The target was DNA polymerase III subunit chi from an unclassified Oleiphilus.

Target sequence: MHKQTDIYISKGNAFSDLASIACRIAEKAIAANQTILFVCESDIDAKSLDELLWSYRESSFLPHQQSVSPSPSYPIAIASSQGANDPSFKATDTNICVYLGPTKLAEEPQMKRRMFIVRNDQKQLESARALFKQLKSNGEDINTHDLRR

Starting minibinder sequence: MVEEVKAKLNEVANRMLALLKKEMPDFMVSDLDDPGIKLSPKPQAIKDERLALLAELKAAKAEEAKRKKKKNQ

Predicted structure:
């Protein structure tokens, strides 16, 4: 049941700081032919990431849509945890799952790599510490990356 | 209308990725923005198509925003 988990602490405390990191991860996933699911804390955040992926770079060719599962034509999927509380929510398997925030879905899809990107915000950092302790107590391998440095 | 433009943008993105994988395997996606690199006609045409679709998306969103007047009566 152990997955590779990385926790990134962003330099900034705004969603745009997290979204910029997410766009870079999406580019790397596309280059590696990996499917990726982004899970945002709110529908507003999911829409913001969707918009940024269109304009992140002049020549960013990142096929994506707001969905609970990636597909061959849409290898980048964006969902929100608000939608995940919908009884009809069904996330399907993905290579990479990236949470924009320190809270995972209650029922996670199968994945090879799990990433959390958290804001440089006191409340977010406290939630990230609690998440780290929870995952470590479950025996999971966790790497942390402090981008504030 | 917005969704139709997004579908076209995604189709263009998949076309570029397929081109790079099959015909230009050593070419990085990041090189597409490098001003020191002159693209050959085929990937340049796809890049130009994307730019036109981005302009269409902006226009479609502006039209959609007008139609989505607040339903707060």
């Amino acid at each position: 049941m152990h997955k590779q988990t990385d926790i990134y602490i962003s330099k900034g405390n705004a969603f745009s700081d997290l979204a910029s990191i997410a766009c870079r991860i999406a580019e790397k996933a596309i280059a590696a032919n990996q499917t990726i699911l982004f899970v945002c804390e709110s529908d507003i955040d999911a829409k913001s990431l969707d918009e940024l992926l269109w304009s992140y770079r002049e020549s960013s060719f990142l096929p994506h849509q707001q969905s609970v599962s990636p597909s061959p034509s849409y290898p980048i999927a964006i969902a929100s945890s608000q939608g995940a509380n919908d009884p009809s929510f069904k996330a399907t398997d993905t290579n990479i799952c990236v949470y924009l925030g320190p809270t995972k879905l209650a029922e996670e899809p199968q994945m090879k790599r799990r990433m959390f990107i958290v804001r440089n915000d006191q409340k977010q950092l406290e939630s990230a510490r609690a998440l780290f302790k929870q995952l470590k107590s479950n025996g999971e391998d966790i790497n942390t990356h402090d981008l504030r440095r | 209308m917005v969704e139709e433009v997004k579908a076209k943008l995604n189709e263009v993105a998949n076309r570029m990725l397929a081109l790079l994988k099959k015909e230009m395997p050593d070419f990085m996606v990041s090189d597409l923005d490098d001003p020191g690199i002159k693209l050959s006609p085929k990937p340049q045409a796809i890049k130009d198509e994307r730019l036109a679709l981005l302009a269409e998306l902006k226009a479609a969103k502006a039209e959609e925003a007008k139609r989505k007047k607040k339903k707060n009566q």

All structures and binding effects described here were predicted by computer, and none was measured in a laboratory.

The first candidate carried D33P. In the binder's second helix, Asp33 formed a salt bridge with the target's Arg57, hydrogen-bonded to Ser59 and lay near the like-charged Glu58. The substitution was predicted to be damaging, and the starting design remained the parent. The variant could not be placed reliably on the target. Proline cannot supply those polar interactions and may also have distorted the helix.

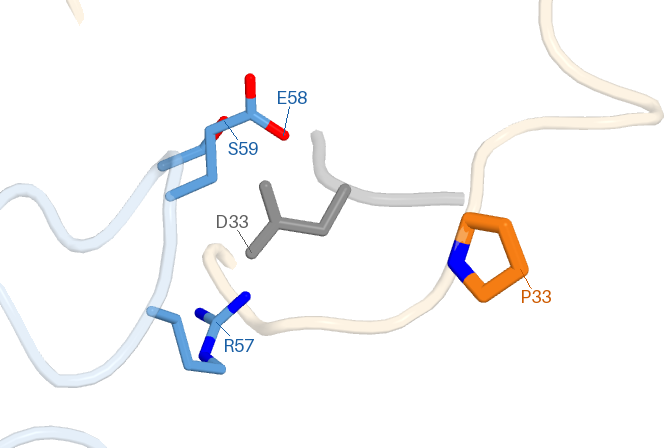
D33P, overlaid on the parent's pose near target Arg57, Glu58 and Ser59, with the old side chain gray, the new one orange and target residues blue. The close-ups each come from a single predicted structure, whose polar contacts are dashed; the text goes by what most predictions agree on, which may be fewer bonds.

The next candidate combined A13Y, S30T and K47R. Ala13, in the first helix, lay against the target's Phe61 and Pro63. Ser30, in the second, grazed Arg57, and Lys47, in the third, brushed Ser59 and Phe61. Computed binding went down sharply, with no dependable binding arrangement. Tyrosine may have been too large for the alanine's place, although the three effects could not be separated.

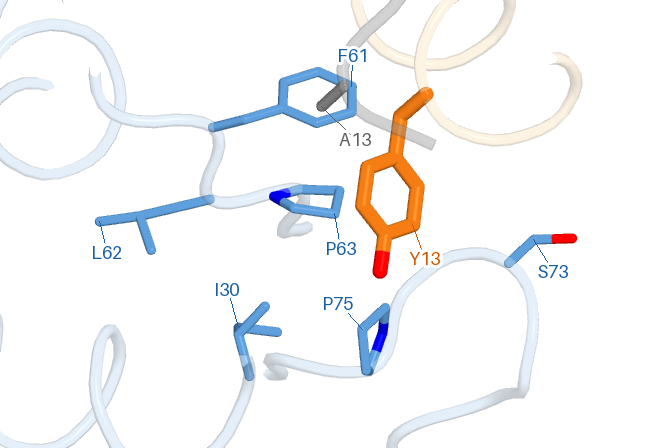
A13Y with target Ile30, Phe61, Leu62 and Pro63.

N10P replaced a first-helix asparagine that rested on the target's Trp54 and Tyr74 and hydrogen-bonded to the backbone of His64. This candidate came out far behind in the prediction, and its position on the target was uncertain. Proline probably did double harm, removing the side-chain amide and interrupting the helix's own hydrogen bonding.

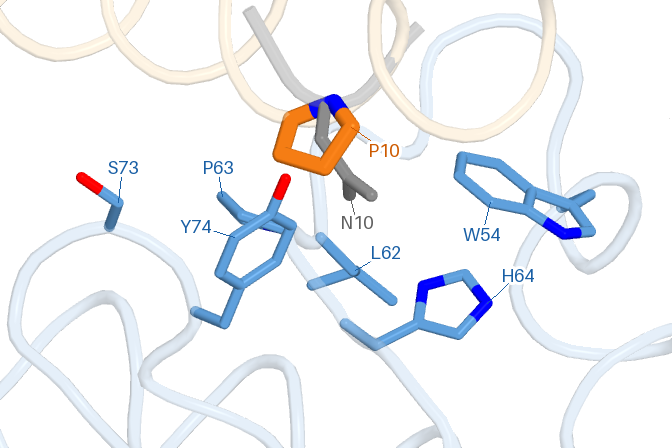
N10P, overlaid on the parent's pose near target Trp54, His64 and Tyr74.

L32A shortened a second-helix leucine whose side chain touched the target's Phe61 and whose backbone bonded to Ser59. It was predicted to be tolerated, with essentially no change, and the parent was kept. Ala32 only skimmed Ser59, and the binder's Lys6 and Arg50 each lost a polar contact. However, its Val29 and Lys47 now settled against Phe61, and Met28 reached the target's Ala31, which may have compensated.

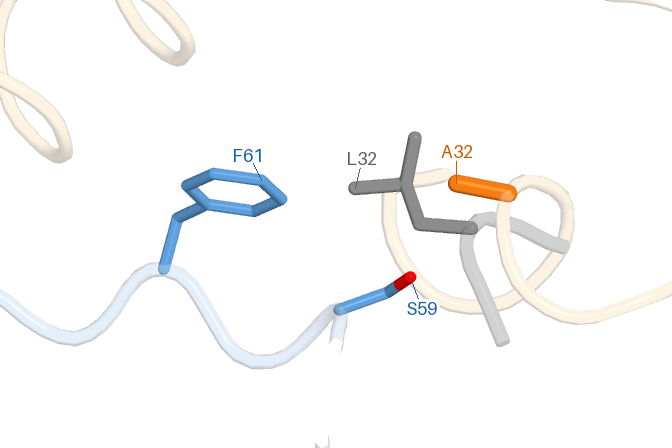
L32A with target Ser59 and Phe61.

N10G removed the side chain with which Asn10 met the target's Trp54, Tyr74 and His64. The predicted effect was negative, and no trustworthy pose emerged. Glycine did less damage than proline, but both are poor helix formers and both lack the amide, so either helix stability or the lost contacts could explain the pair of results.

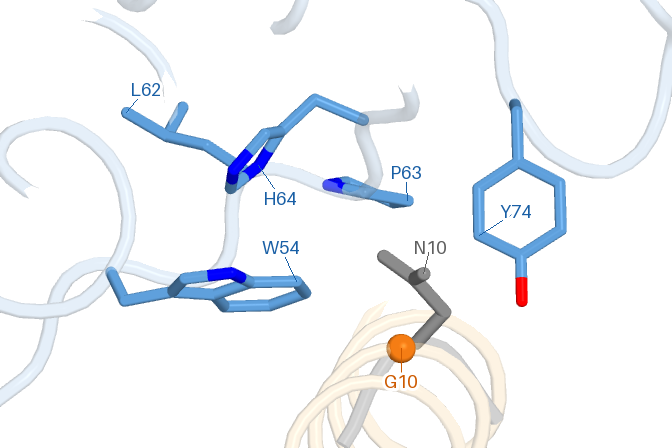
N10G with target Trp54, His64 and Tyr74.

D26G, K47Y and K61Q were then introduced together. Loop residue Asp26 had no lasting contact with the target. In the third helix, Lys47 lightly touched Ser59 and Phe61, while Lys61 formed a salt bridge with Glu51. Computed binding rose substantially, and this candidate became the parent.

Tyr47 lay against the target's Ser59 and Phe61, Gln61 hydrogen-bonded to Glu51, and Gly26 still made no regular contact. The binder's Leu54 gained packing on Ser55 and Glu58, though Leu32 and Asp33 each lost a hydrogen bond to Ser59. Covering Phe61 with an aromatic ring was a plausible source of the gain, but no substitution was tested alone.

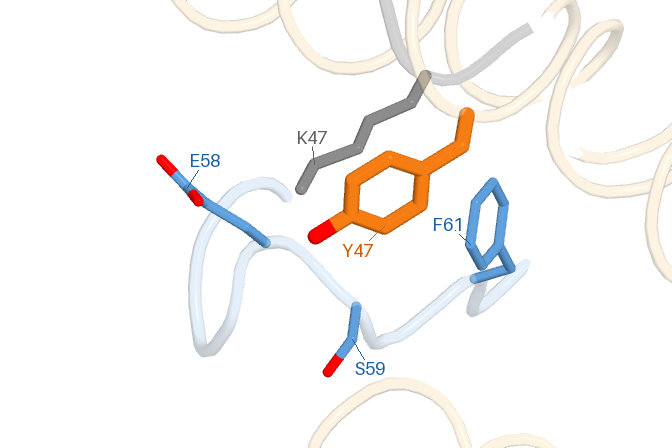
K47Y with target Glu58, Ser59 and Phe61.

A13K put a long, charged side chain where Ala13 faced the target's Phe61 and Pro63. It was predicted to be severely damaging and left the binder without a convincing placement. Lysine probably found too little room there, and burying its charge against nonpolar rings would have added to the cost.

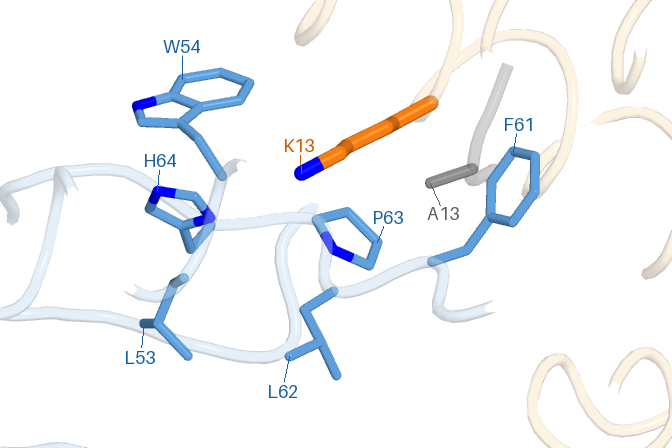
A13K with target Trp54, Phe61, Leu62 and Pro63.

V29L lengthened a second-helix valine that had only glancing contact with the target's Ser59 and Phe61. The candidate came out ahead in the prediction and became the new parent. Leu29 packed against Phe61, as did the binder's Val12, while Leu32 and Asp33 gave up contacts with Ser59. Leucine's extra reach probably enclosed the phenyl ring more fully, and leucine also suits a helix better than valine does.

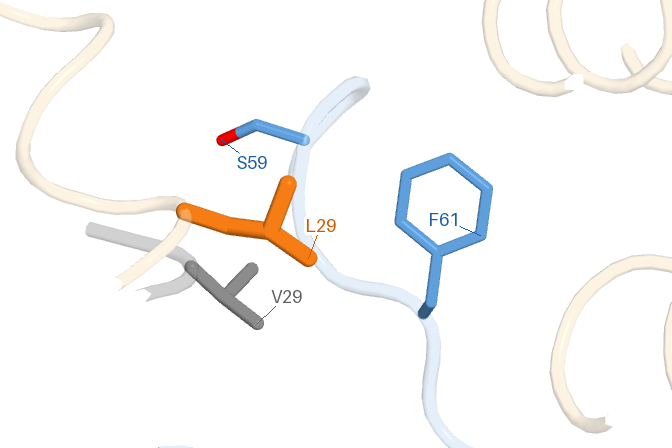
V29L with target Ser59 and Phe61.

R50K exchanged one basic residue for another in the third helix. Arg50 hydrogen-bonded to the backbone of the target's Trp54, Arg57, Glu58 and Ser60, and leaned on Glu58 and Phe61. Computed binding went down. Lys50 kept most of this network but lost the bond to Trp54 and the packing on Glu58, and the binder's Leu54 slipped off Ser55 and Glu58. Lysine's compact amino group apparently could not span the backbone oxygens as arginine's broad guanidinium group did.

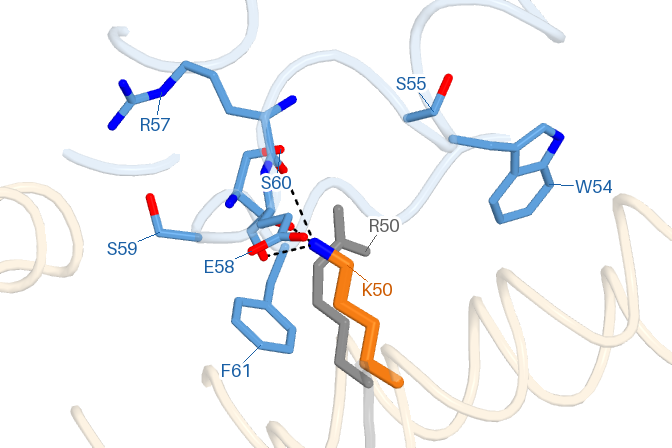
R50K with target Trp54, Arg57, Glu58, Ser60 and Phe61.

L51K altered the neighboring leucine, which rested on the target's Glu58. The predicted effect was negative. Lys51 kept that contact and even added a salt bridge to Glu58, but packing by the binder's Val12, Arg50 and Leu54 was reduced. An ion pair exposed to water often contributes little, and this one may not have repaid the looser fit.

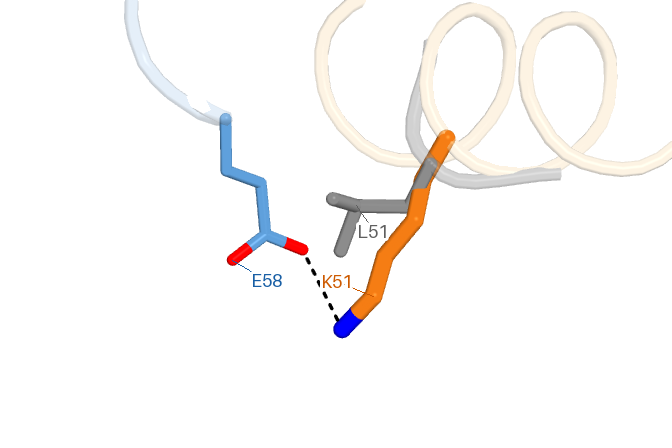
L51K with target Glu58.

Another candidate combined A13G, M16E and L17V along the first helix. Ala13 touched the target's Phe61 and Pro63, Met16 touched Phe61, and Leu17 touched Ile30 and Pro63. It fell far behind the parent in the prediction, with no reliable pose. Shrinking two nonpolar side chains and charging another probably spoiled the hydrophobic face, though the share of each remained unknown.

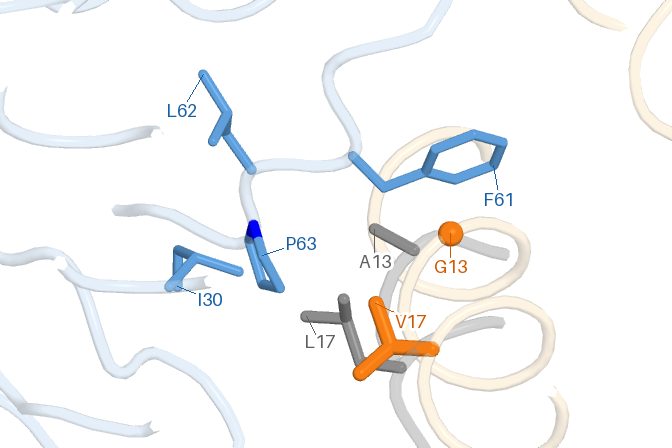
L17V and A13G, overlaid on the parent's pose near target Ile30, Phe61 and Pro63.

R50L placed a nonpolar residue where Arg50 bonded to the target backbone between Trp54 and Ser60. Computed binding dropped steeply. Leu50 retained contact with Phe61 but none of the hydrogen bonds, and the binder's Lys6 left Glu51 and Trp54 to pair with Asp50. Together with the milder loss for lysine, this suggested that the position depended on how fully its side chain could bond to that backbone.

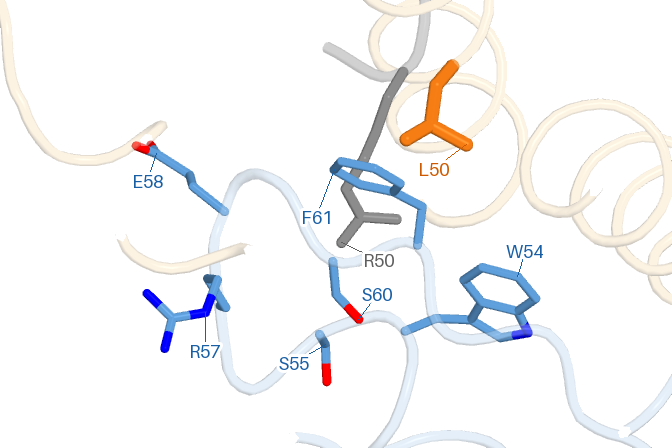
R50L with target Trp54, Arg57, Glu58, Ser60 and Phe61.

A13I gave a branched, nonpolar side chain to the position where Ala13 met the target's Phe61 and Pro63. It was predicted to be highly damaging. Ile13 kept those contacts and added Trp54 and Leu62, but the binder lost the packing of Val12 on Phe61, Asn14 on Ser73 and Tyr47 on Ser59. The larger residue may have wedged the surfaces apart. Read alongside lysine and the tyrosine-containing candidate, this pointed to size as a limit at position 13.

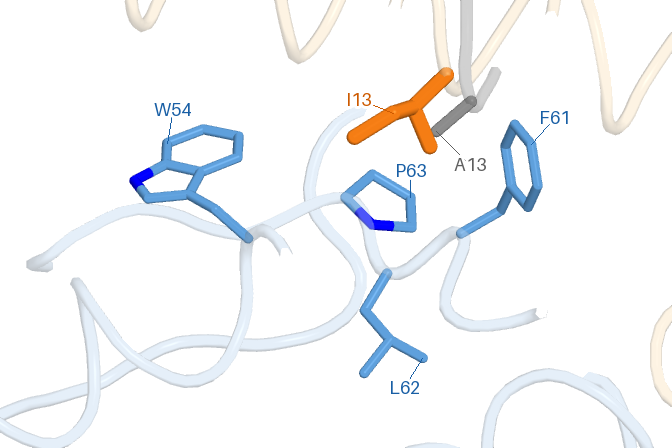
A13I with target Trp54, Phe61, Leu62 and Pro63.

F27I, D33E and P43A were tried as a group. Neither Phe27, in a loop, nor Pro43, in the third helix, touched the target consistently, while Asp33 held its salt bridge with Arg57. The combination was predicted to be advantageous and took over as the parent.

Glu33 lacked the salt bridge, but lay along the target's Arg57 and Ser59 and hydrogen-bonded to the serine's side chain and backbone. Ile27 grazed the target's Ala31, and Ala43 stayed clear of the interface. The binder's Met28 gained contact with Lys28, and its Leu29 with Ser59 and Ser60. Glutamate's length may have helped it form bonds that proline could not, but the gain could be assigned only to the group.

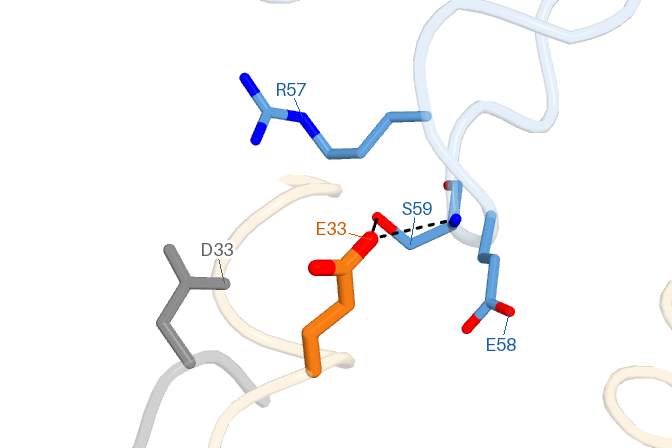
D33E with target Arg57, Glu58 and Ser59, the parent overlaid on the new pose.

V12L, K21V and L54A formed the next candidate. In the first helix, Val12 packed against the target's Phe61 and Lys21 just reached Asn33, while Leu54 in the third helix rested on Ser55. The predicted effect was strongly negative. Leu12 made only marginal contact with Phe61, Val21 and Ala54 had no persistent partners, and Arg50 lost its bond to the Arg57 backbone. Several weakened contacts may have added up, but no single cause was isolated.

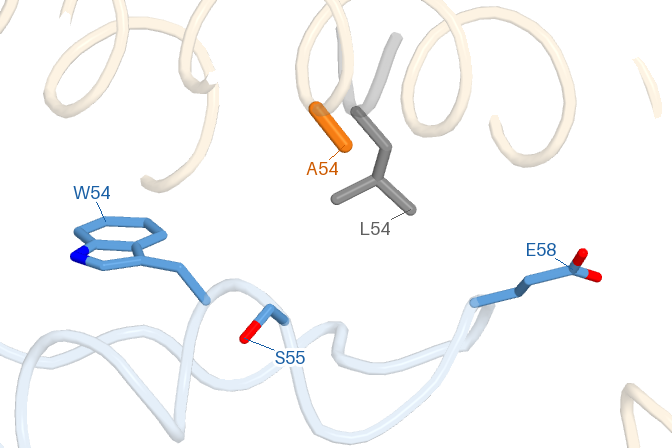
L54A with target Trp54, Ser55 and Glu58.

N10P was also combined with L17W and L54D. In the parent, Asn10 contacted the target's Trp54, His64 and Tyr74, Leu17 lay on Ile30 and Pro63, and Leu54 touched Ser55. Computed binding fell heavily, and the pose was unresolved. The proline could have been enough, given its earlier effect alone. Tryptophan's bulk and an aspartate near the target's Glu58 might have added to the loss.

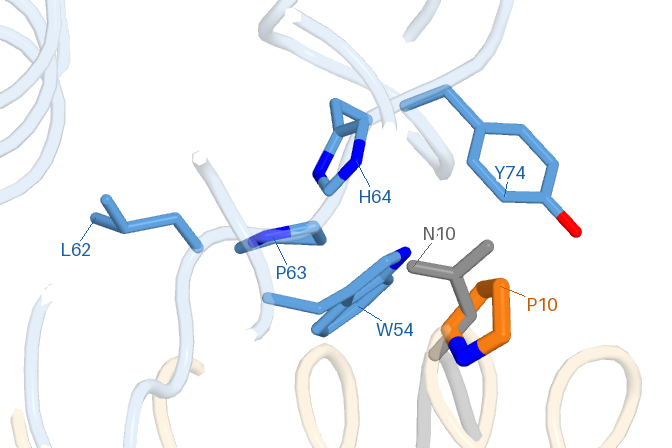
N10P with target Trp54, His64 and Tyr74.

The best design overall carried D26G, F27I, V29L, D33E, P43A, K47Y and K61Q. It came out far ahead of the starting design in the prediction, with a confidently modelled interface.

Final sequence: MVEEVKAKLNEVANRMLALLKKEMPGIMLSDLEDPGIKLSPKAQAIYDERLALLAELKAAQAEEAKRKKKKNQ

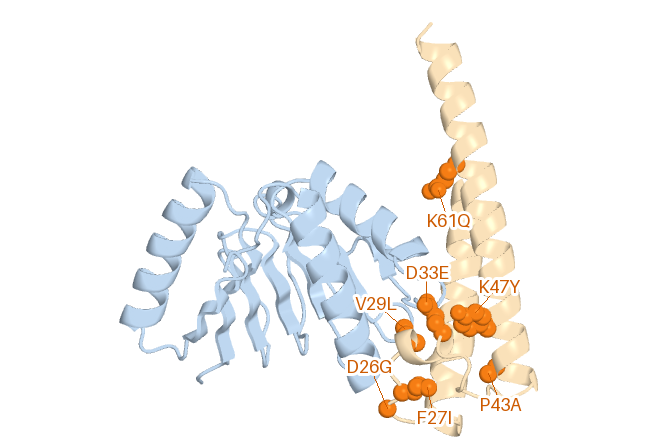
The whole final complex, with the target pale blue, the binder pale orange and side chains that differ from the start shown as orange spheres.

For this target, the predictions favored a close, largely nonpolar enclosure of Phe61, supplied by the binder's Val12, Ala13, Met16, Leu29 and Tyr47, with Leu17 covering the target's Ile30 and Pro63. Position 13 was best left as a small alanine, position 29 did better with leucine than valine, and position 32 could accept alanine in the starting design.

Among polar residues, the predictions favored arginine at binder position 50 to bond to the target backbone from Trp54 to Ser60, and asparagine at position 10 beside Trp54, His64 and Tyr74. Glu33 at the target's Ser59 and Gln61 at its Glu51 were supported, like Tyr47, only as parts of combinations. The changes to avoid were proline at 10 or 33, glycine at 10, bulk at 13, lysine or leucine at 50, and lysine in place of Leu51. An added contact or salt bridge did not improve predicted binding when it came at the expense of the surrounding fit.